The target, a bacterial TetR/AcrR family transcriptional regulator, had the sequence: MATHPRFGTAKARQARPVEPGTTEPARQLLNRGQRRAQILAAAATSFARGGYAATSMDDVAAAAGITKLIVYRHFDSKAALYEAILHEVHGRLAEEFVKGLNLGDRRGVAVRALMTVARENPDGFRLLIVHAPREEAFAEYAEHFRDLMYTAAEHLVGETVPDAVLRAWATRTLVGYVADAVLAWLEVGDPERDDELIENATLGLHALYGTWSSGPDEPRE

The starting design was a 67-residue minibinder: MKEVLEKILEILENSDEFSEEEIEEIKELIDDSDDGEVNAALIVMAPYSPSRKDVLIKEIKKMLKKL

Predicted structure:
């Protein structure tokens, strides 16, 4: 059985519980990786809607359609489960940033990465960007993640904003802009038109950046 | 940039976990690089731990083939 759980060749599953007619083979026993993903998804929805403090491991188990015992086999605590969701979103963002570098046109890599992950896992994305900063137990993780995004954005802006203070301010502002553009689109946008969000938000990003990096057309007073 | 990516790939392929020392080494390599898009991606990637290491290695190898 030593294969990677992510390579989706269905393994033969057989015996299911004595619940006749309630399942197809598709309810088959999930391998550990598939079970983990099931739990993470249910937890992300539960935490995003009910909050960290008000959500119990029983709530997560119920939402996932499994026992609390099974949840505890994968996650030692509610905090570990919440952190695992944040790690999953962060990892997906990292993957999409790197994939963006391998595309022919690198403009919009940041917006595309965020929009792709946000569409794929909107509750996990909201946990990382919106909720975790406001949860005492996870605020440090969320701050560290934001600092990474600020540092990354500074590398994308580069030396075209040569003043260090203005560059730091600009990169923080642009990170906030992109995050809010994606969050707003999750709320009011059309999922079939995500490429339009990516294009428009990227154009807005460059317009803001262009204003600050080349200096205004007006002399300073 | 090719040299920076090759060093990062070496770290990723030879380490089962990112130690604090390896994270600092990656940051130092990034500071020496002048490709802003690559640096940004590596900064986001660096503290992300090894559960996605194989995907990151695959994408870095693709970048090296294009260089």
């Amino acid at each position: 059985m030593a294969t990677h759980p992510r390579f989706g060749t269905a393994k033969a599953r057989q015996a299911r519980p004595v619940e006749p007619g309630t399942t197809e083979p598709a309810r088959q026993l999930l391998n550990r990786g598939q079970r983990r993903a099931q739990i993470l998804a249910a937890a992300a929805t539960s935490f995003a809607r009910g909050g960290y403090a008000a959500t119990s491991m029983d709530d997560v188990a119920a939402a996932a359609g499994i026992t609390k015992l099974i949840v505890y086999r994968h996650f030692d605590s509610k905090a570990a489960l919440y952190e695992a969701i944040l790690h999953e979103v962060h990892g997906r963002l990292a993957e999409e940033f790197v994939k963006g570098l391998n595309l022919g046109d690198r403009r919009g890599v940041a917006v595309r990465a965020l929009m792709t992950v946000a569409r794929e896992n909107p509750d996990g994305f909201r946990l990382l960007i919106v909720h975790a900063p406001r949860e005492e137990a996870f605020a440090e993780y969320a701050e560290h993640f934001r600092d990474l995004m600020y540092t990354a954005a500074e590398h994308l802006v580069g030396e075209t904003v040569p003043d260090a203070v203005l560059r730091a301010w600009a990169t923080r502002t642009l990170v906030g802009y992109v995050a809010d553009a994606v969050l707003a689109w999750l709320e009011v946008g059309d999922p079939e038109r995500d490429d339009e969000l990516i294009e428009n938000a990227t154009l807005g990003l460059h317009a803001l950046y262009g204003t600050w990096s080349s200096g205004p057309d007006e002399p300073r007073e | 940039m090719k040299e920076v990516l090759e060093k990062i790939l070496e770290i990723l392929e030879n380490s089962d976990e990112f130690s604090e020392e390896e994270i600092e080494e990656i940051k130092e390599l990034i500071d020496d690089s002048d490709d802003g898009e690559v640096n940004a991606a590596l900064i986001v990637m660096a503290p992300y731990s090894p559960s996605r290491k194989d995907v990151l290695i695959k994408e870095i190898k693709k970048m090296l083939k294009k260089l």

The site lay along two largely helical stretches of the target, roughly His87 to Arg106 and Leu148 to Thr160. Its nonpolar centre included Ala94, Phe97, Val98, Leu101, Ala152 and Leu156, bordered by polar residues such as Glu88, Glu95, Asn102, Arg106 and His155. The binder faced it with helices 3 and 4 and the loop between them.

All structures and effects on binding were computed by a predictive model, and none was measured. Each variant was made from, and compared with, the best design so far, called the incumbent.

## Variant 1: K66N

K66N, near the end of helix 4, left the ranking about the same. Lys66 had rested against the target's Asn102 and hydrogen-bonded to its backbone, whereas Asn66 made no lasting contact. That peripheral bond appeared dispensable, and the starting design remained the incumbent.

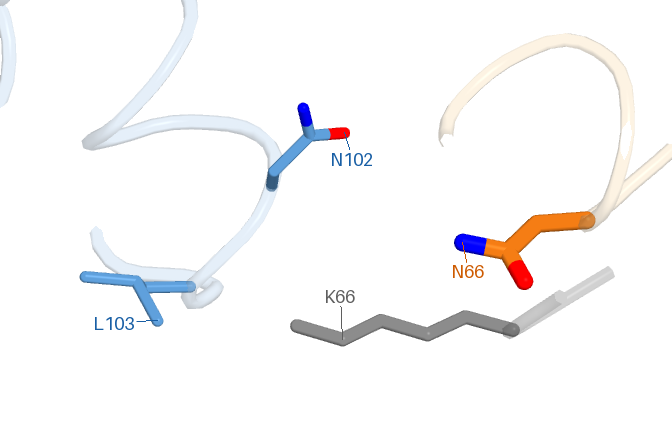
K66N beside target Asn102 and Leu103, with the old side chain in gray, the new one in orange and target residues in blue. Here and below, any dashes link polar atoms that lie close in one sampled model; only those that persist from model to model count as bonds in the text.

## Variant 2: G36K and E37L

Together, G36K and E37L in helix 3 made no appreciable difference to the ranking and were not kept. Lys36 lay against target His155, which glycine had only grazed. Leu37 retained the glutamate's contacts with target Leu101, Arg106 and Leu156 and added Phe97, while the binder's Ile43 lost target Leu148. New contacts thus brought no net benefit.

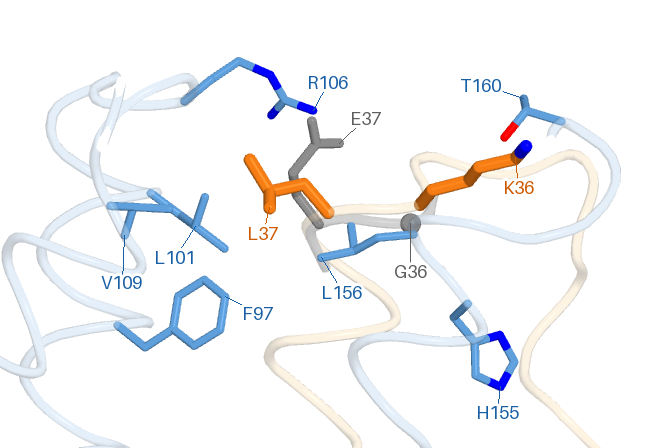
G36K and E37L among target Phe97, Leu101, Arg106, His155 and Leu156.

## Variant 3: L56I

With L56I in helix 4, the design ranked level with the incumbent, which stayed. Leucine and isoleucine each only brushed target Val98, so moving the branch of the side chain changed little at the interface.

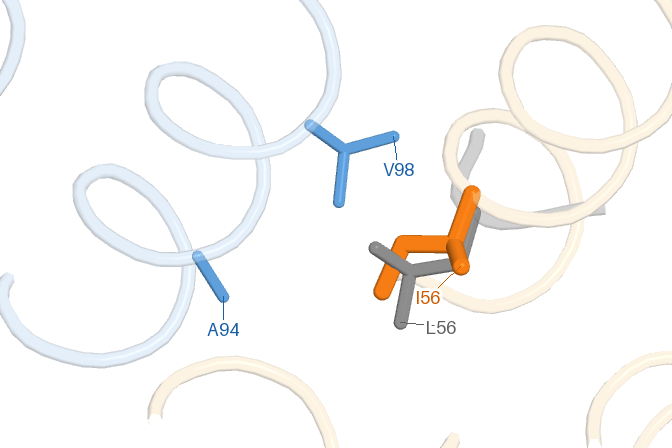
L56I near target Ala94 and Val98.

## Variant 4: A40V and V44A

The helix 3 pair A40V and V44A ranked lower. Ala40 had sat against target Ala152 and Leu156, and Val44 against Ala94 and Met149, with a backbone hydrogen bond to His90. The model could not place the variant reliably, so crowding at position 40 and lost packing at 44 remained conjectures.

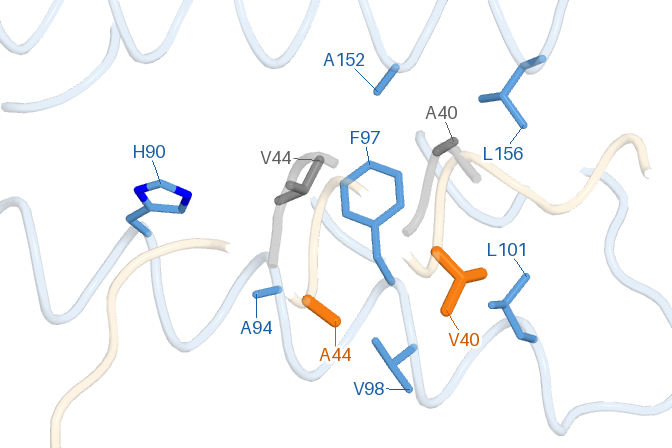
A40V and V44A, laid onto the earlier design's pose, with target His90, Ala94, Phe97, Ala152 and Leu156.

## Variant 5: A41W and P47Y

A41W in helix 3 and P47Y in the following loop made the design less likely to bind, by the model. Ala41 had met target Phe97 and Leu101, and Pro47 had met His90 and Leu148. No dependable binding arrangement emerged. Either aromatic ring may have been too large, or the loop may have needed proline's rigidity.

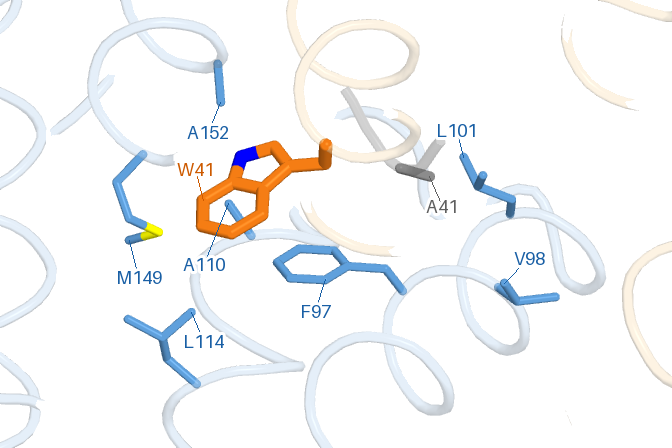
A41W with target Phe97, Val98, Leu101, Met149 and Ala152.

## Variant 6: E37L and L56F

When E37L was combined with L56F, the modelled interface improved. Leu37 again added target Phe97 to its neighbours. Phe56 spread across target Ala94, Glu95 and Val98, a surface the leucine had scarcely reached. A hydrogen bond to target His90 also appeared at the binder's Tyr48 and disappeared from the backbone of Val44.

The broad ring was a plausible source of the gain, since E37L had not helped alongside G36K, but neither substitution was tested alone. Both passed into the new incumbent.

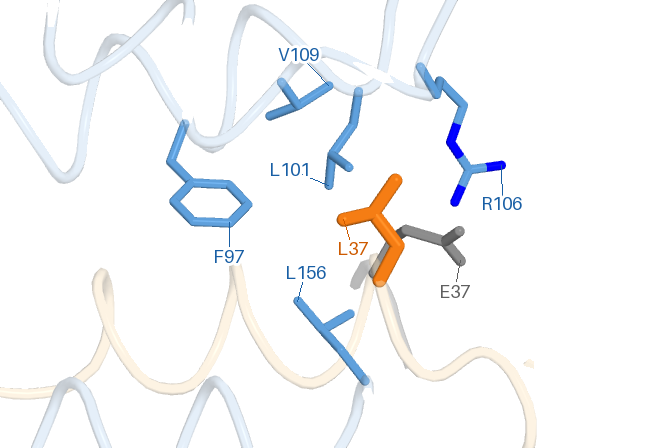
E37L among target Phe97, Leu101, Arg106, Val109 and Leu156.

## Variant 7: I43F and K62E

The variant carrying I43F in helix 3 and K62E in helix 4 ranked far worse. Ile43 had nestled among target Leu148, Thr151, Ala152 and His155, and Lys62 had leaned on Asn102. The model found no convincing placement, and the effects of added bulk and reversed charge could not be separated here.

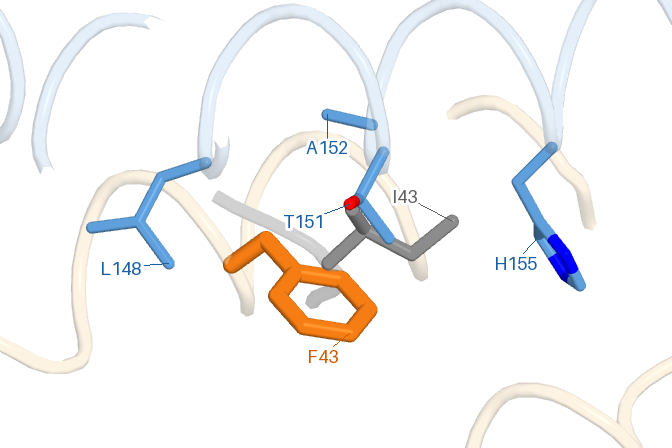
I43F with target Leu148, Thr151, Ala152 and His155.

## Variant 8: G36K and Y48F

G36K with the loop substitution Y48F made the modelled interaction much stronger, and this variant became the incumbent. Tyr48 had touched and hydrogen-bonded to target His90, whereas Phe48 lay along His87, His90, Gly91 and Ala94. Lys36 packed against target Leu156. Nearby, the binder's Asn39 gained a hydrogen bond to target His155, and Val44 exchanged Ala94 and Met149 for Phe97.

Removing the hydroxyl may have let the ring settle over target Gly91, where the lack of a side chain exposed the helix surface. A contribution from Lys36 could not be excluded.

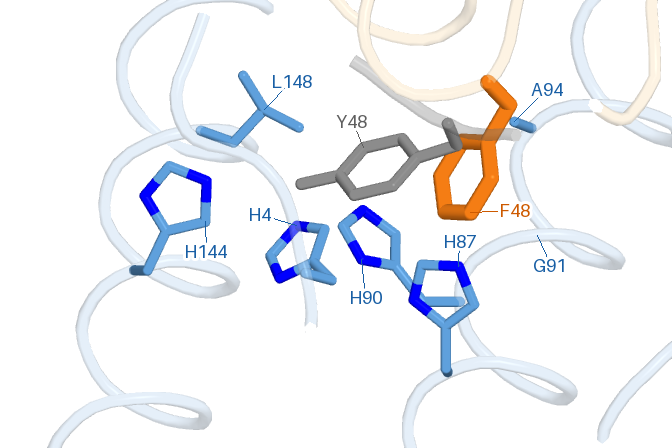
Y48F with target His87, His90, Gly91, Ala94 and Leu148.

## Variant 9: K27H and L37R

K27H in helix 2 and L37R in helix 3 sent the design far lower in the ranking. Position 27 had no persistent target contact in either form. Arg37 still touched target Arg106 and Leu156, as leucine had, but brought a positive charge close to Arg106. Repulsion was the likeliest explanation, consistent with the earlier tolerance of both glutamate and leucine here.

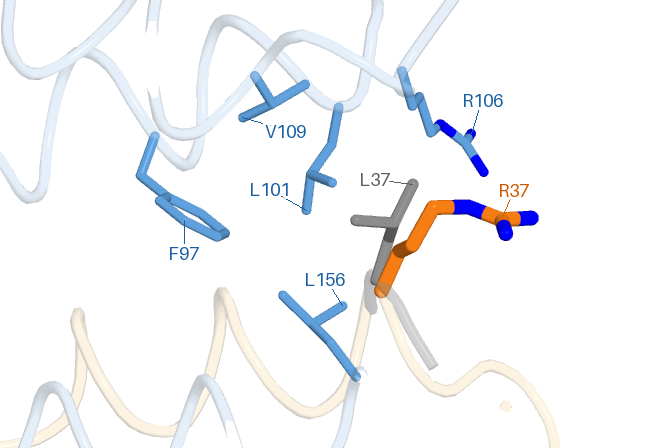
L37R with target Phe97, Leu101, Arg106, Val109 and Leu156.

## Variant 10: K62E

On its own, K62E made the design much less likely to bind, by the model. Glu62 rested on target Asn102 just as lysine had, so the local contacts did not explain the result. Farther away, the binder's Asn39 parted from target His155 and Ile43 from Leu148, while other contacts formed. The charge reversal may have altered how the whole binder sat.

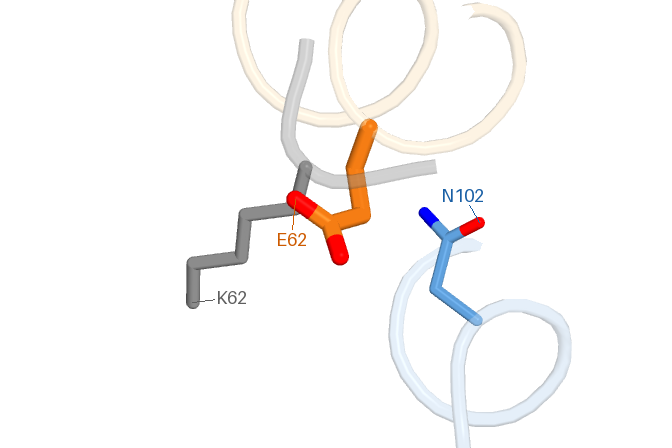
K62E beside target Asn102.

## Variant 11: E28D and V44S

With E28D in helix 2 and V44S in helix 3, the modelled interface deteriorated sharply. Neither acid at position 28 engaged the target. Val44 had pressed against target Phe97, whereas Ser44 only skimmed His90, Ala94, Phe97 and Ala152. A small polar side chain probably left this mostly nonpolar region underfilled, although E28D was not separately ruled out.

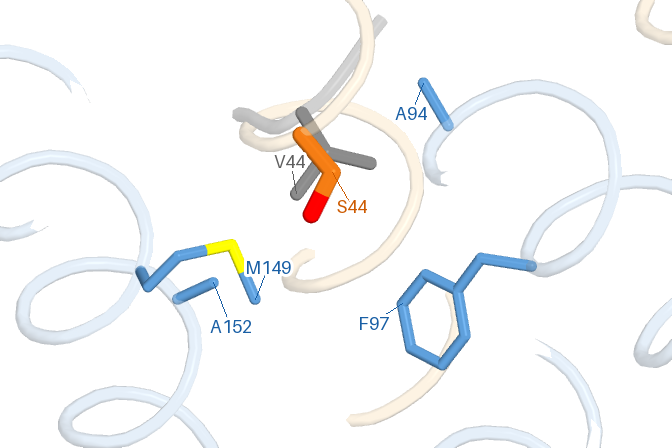
V44S among target Ala94, Phe97, Met149 and Ala152.

## Variant 12: M1Y and F48S

M1Y at the amino terminus, paired with F48S, ranked far worse. Either residue at position 1 merely grazed target Arg106. Ser48 kept contact with target His90 but gave up His87, Gly91 and Ala94, which suggested that losing the ring's broad footprint was the main cost.

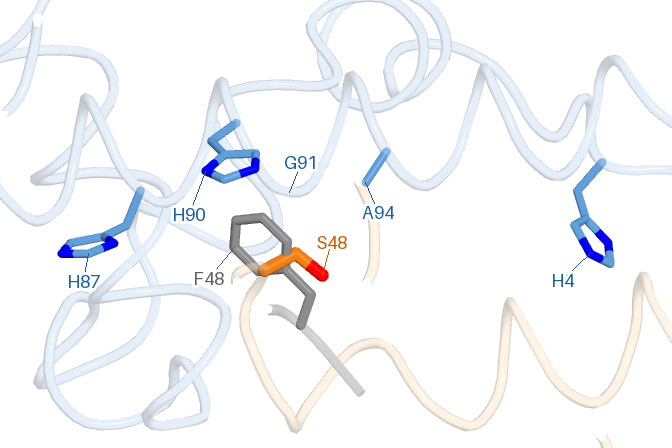
F48S with target His87, His90, Gly91 and Ala94.

## Variant 13: A40Y and K66L

After A40Y and K66L, the model judged binding far less likely. Ala40 had fitted against target Phe97, Ala152 and Leu156, and Lys66 had hydrogen-bonded to the backbone of Asn102. The variant could not be positioned with confidence. Because the Lys66 bond had been lost harmlessly in variant 1, suspicion fell on forcing tyrosine into a space suited to alanine.

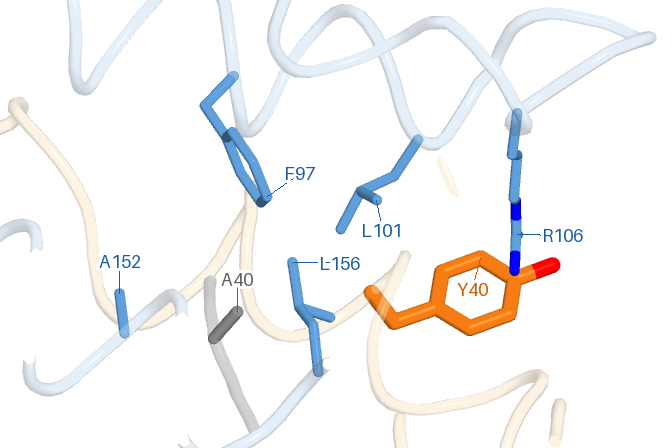
A40Y, laid onto the earlier design's pose, with target Phe97, Leu101, Arg106, Ala152 and Leu156.

## Variant 14: I43F

I43F alone made the modelled interaction much weaker. Phe43 kept target Thr151 and His155 but lost the isoleucine's contacts with Leu148 and Ala152. Hydrogen bonds from the binder's Asn39 to target His155 and from the Met63 backbone to Asn102 also vanished. The flat ring apparently fitted poorly where a branched side chain had sat, so hydrophobicity alone was not enough.

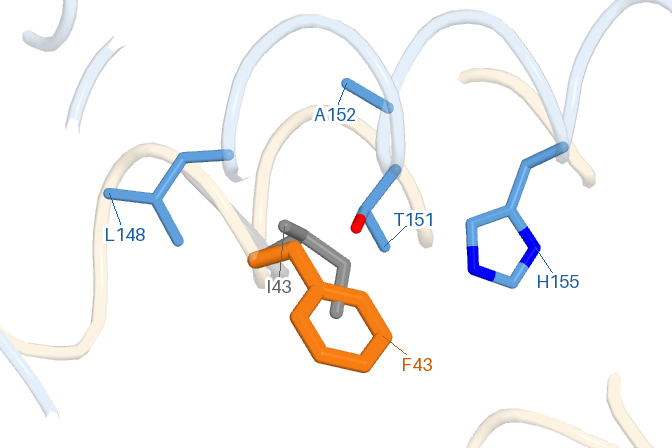
I43F beside target Leu148, Thr151, Ala152 and His155.

## Variant 15: F48T and E59Y

Combining F48T with E59Y in helix 4 gave a design that ranked much lower. Thr48 reached target His90 and Gly91 but no longer His87 or Ala94. Tyr59 preserved the packing against target Val98 and Lys99 and the backbone hydrogen bond to Asn102, but lacked the glutamate's side-chain bond to that residue. Either loss could have mattered, though the first echoed F48S.

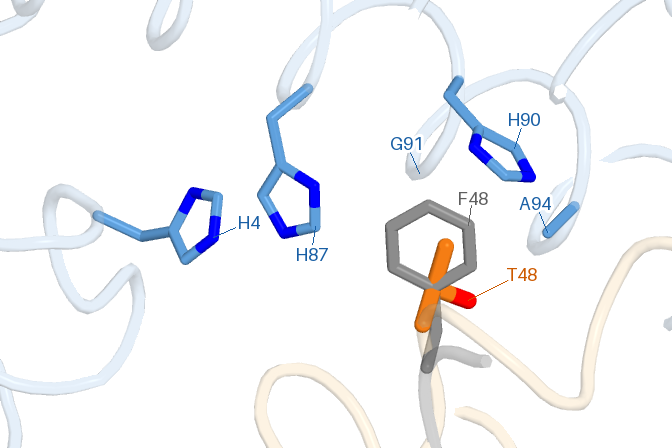
F48T with target His87, His90, Gly91 and Ala94.

## Variant 16: N39G

The single substitution N39G in helix 3 ranked higher and was carried into the incumbent. Asn39 had packed against target His155 and hydrogen-bonded to it, whereas Gly39 hardly touched it. Instead, the backbone of the binder's Lys36 bonded to His155, while Ala40 lost target Ala152. Glycine usually carries a cost in a helix, but removing the side chain may have given the histidine access to the binder's backbone.

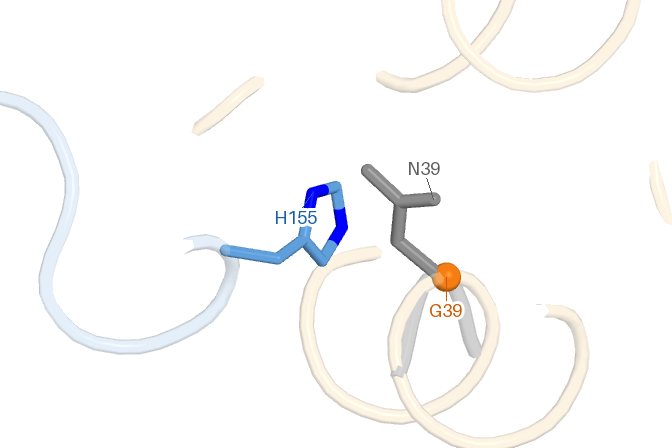
N39G beside target His155.

## Variant 17: R52Q and F56L

R52Q and F56L, both in helix 4, caused the modelled interface to deteriorate greatly. Arg52 had formed salt bridges with target Glu88 and Glu95, while neutral Gln52 offered only a hydrogen bond to Glu88 and continued packing against Gly91. Leu56 scarcely reached the surface that phenylalanine had covered, and the binder's Phe48 lost target His87 and His90. Charge pairing and packing were lost together, so their shares remained unknown.

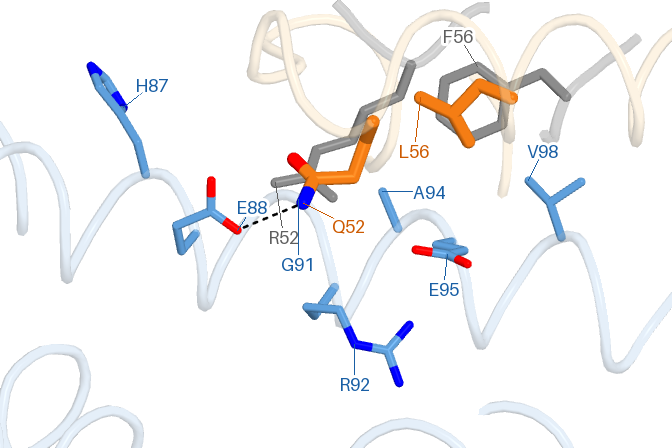
R52Q and F56L with target Glu88, Gly91, Ala94, Glu95 and Val98.

## The resulting design

The best design was variant 16, which carried G36K, L56F, E37L, Y48F and N39G and ranked far better than the start, with a confidently predicted interface. Its sequence was: MKEVLEKILEILENSDEFSEEEIEEIKELIDDSDDKLVGAALIVMAPFSPSRKDVFIKEIKKMLKKL

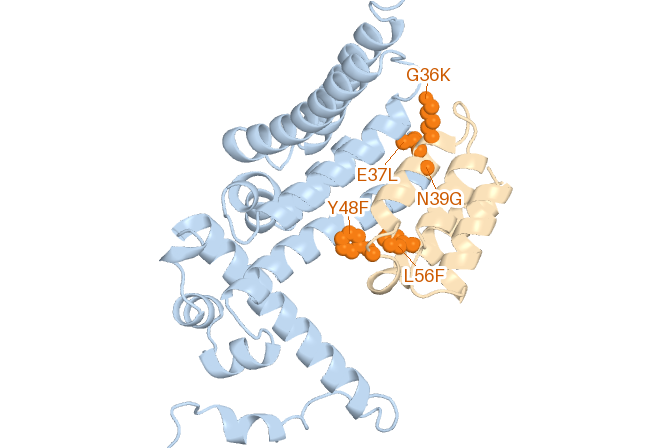
The whole final complex, with the target in pale blue, the binder in pale orange and side chains that differ from the start as orange spheres.

The predictions favored a compact, nonpolar face on the binder's helix 3. Alanine at 40 and 41 and valine at 44 met target Phe97, isoleucine at 43 fitted among Leu148, Thr151, Ala152 and His155, and leucine at 37 lay against Arg106, Val109 and Leu156. Glycine was preferred to asparagine at 39, with the backbone of Lys36 bonding to target His155.

In the loop and helix 4, they favored phenylalanine at 48 and 56, covering the target helix from His87 to Val98. Polar contacts completed the interface: the binder's Arg52 paired with target Glu88 and Glu95, and its Glu59 and Lys62 met Asn102.

The clearest things to avoid, by the model, were phenylalanine at binder position 43 and glutamate at 62, each tested alone. Paired substitutions also argued, less directly, against larger residues at 40 and 41, tyrosine at 47 or 59, a positive charge at 37, small polar residues at 44 and 48, and giving up the charge at 52 along with the ring at 56.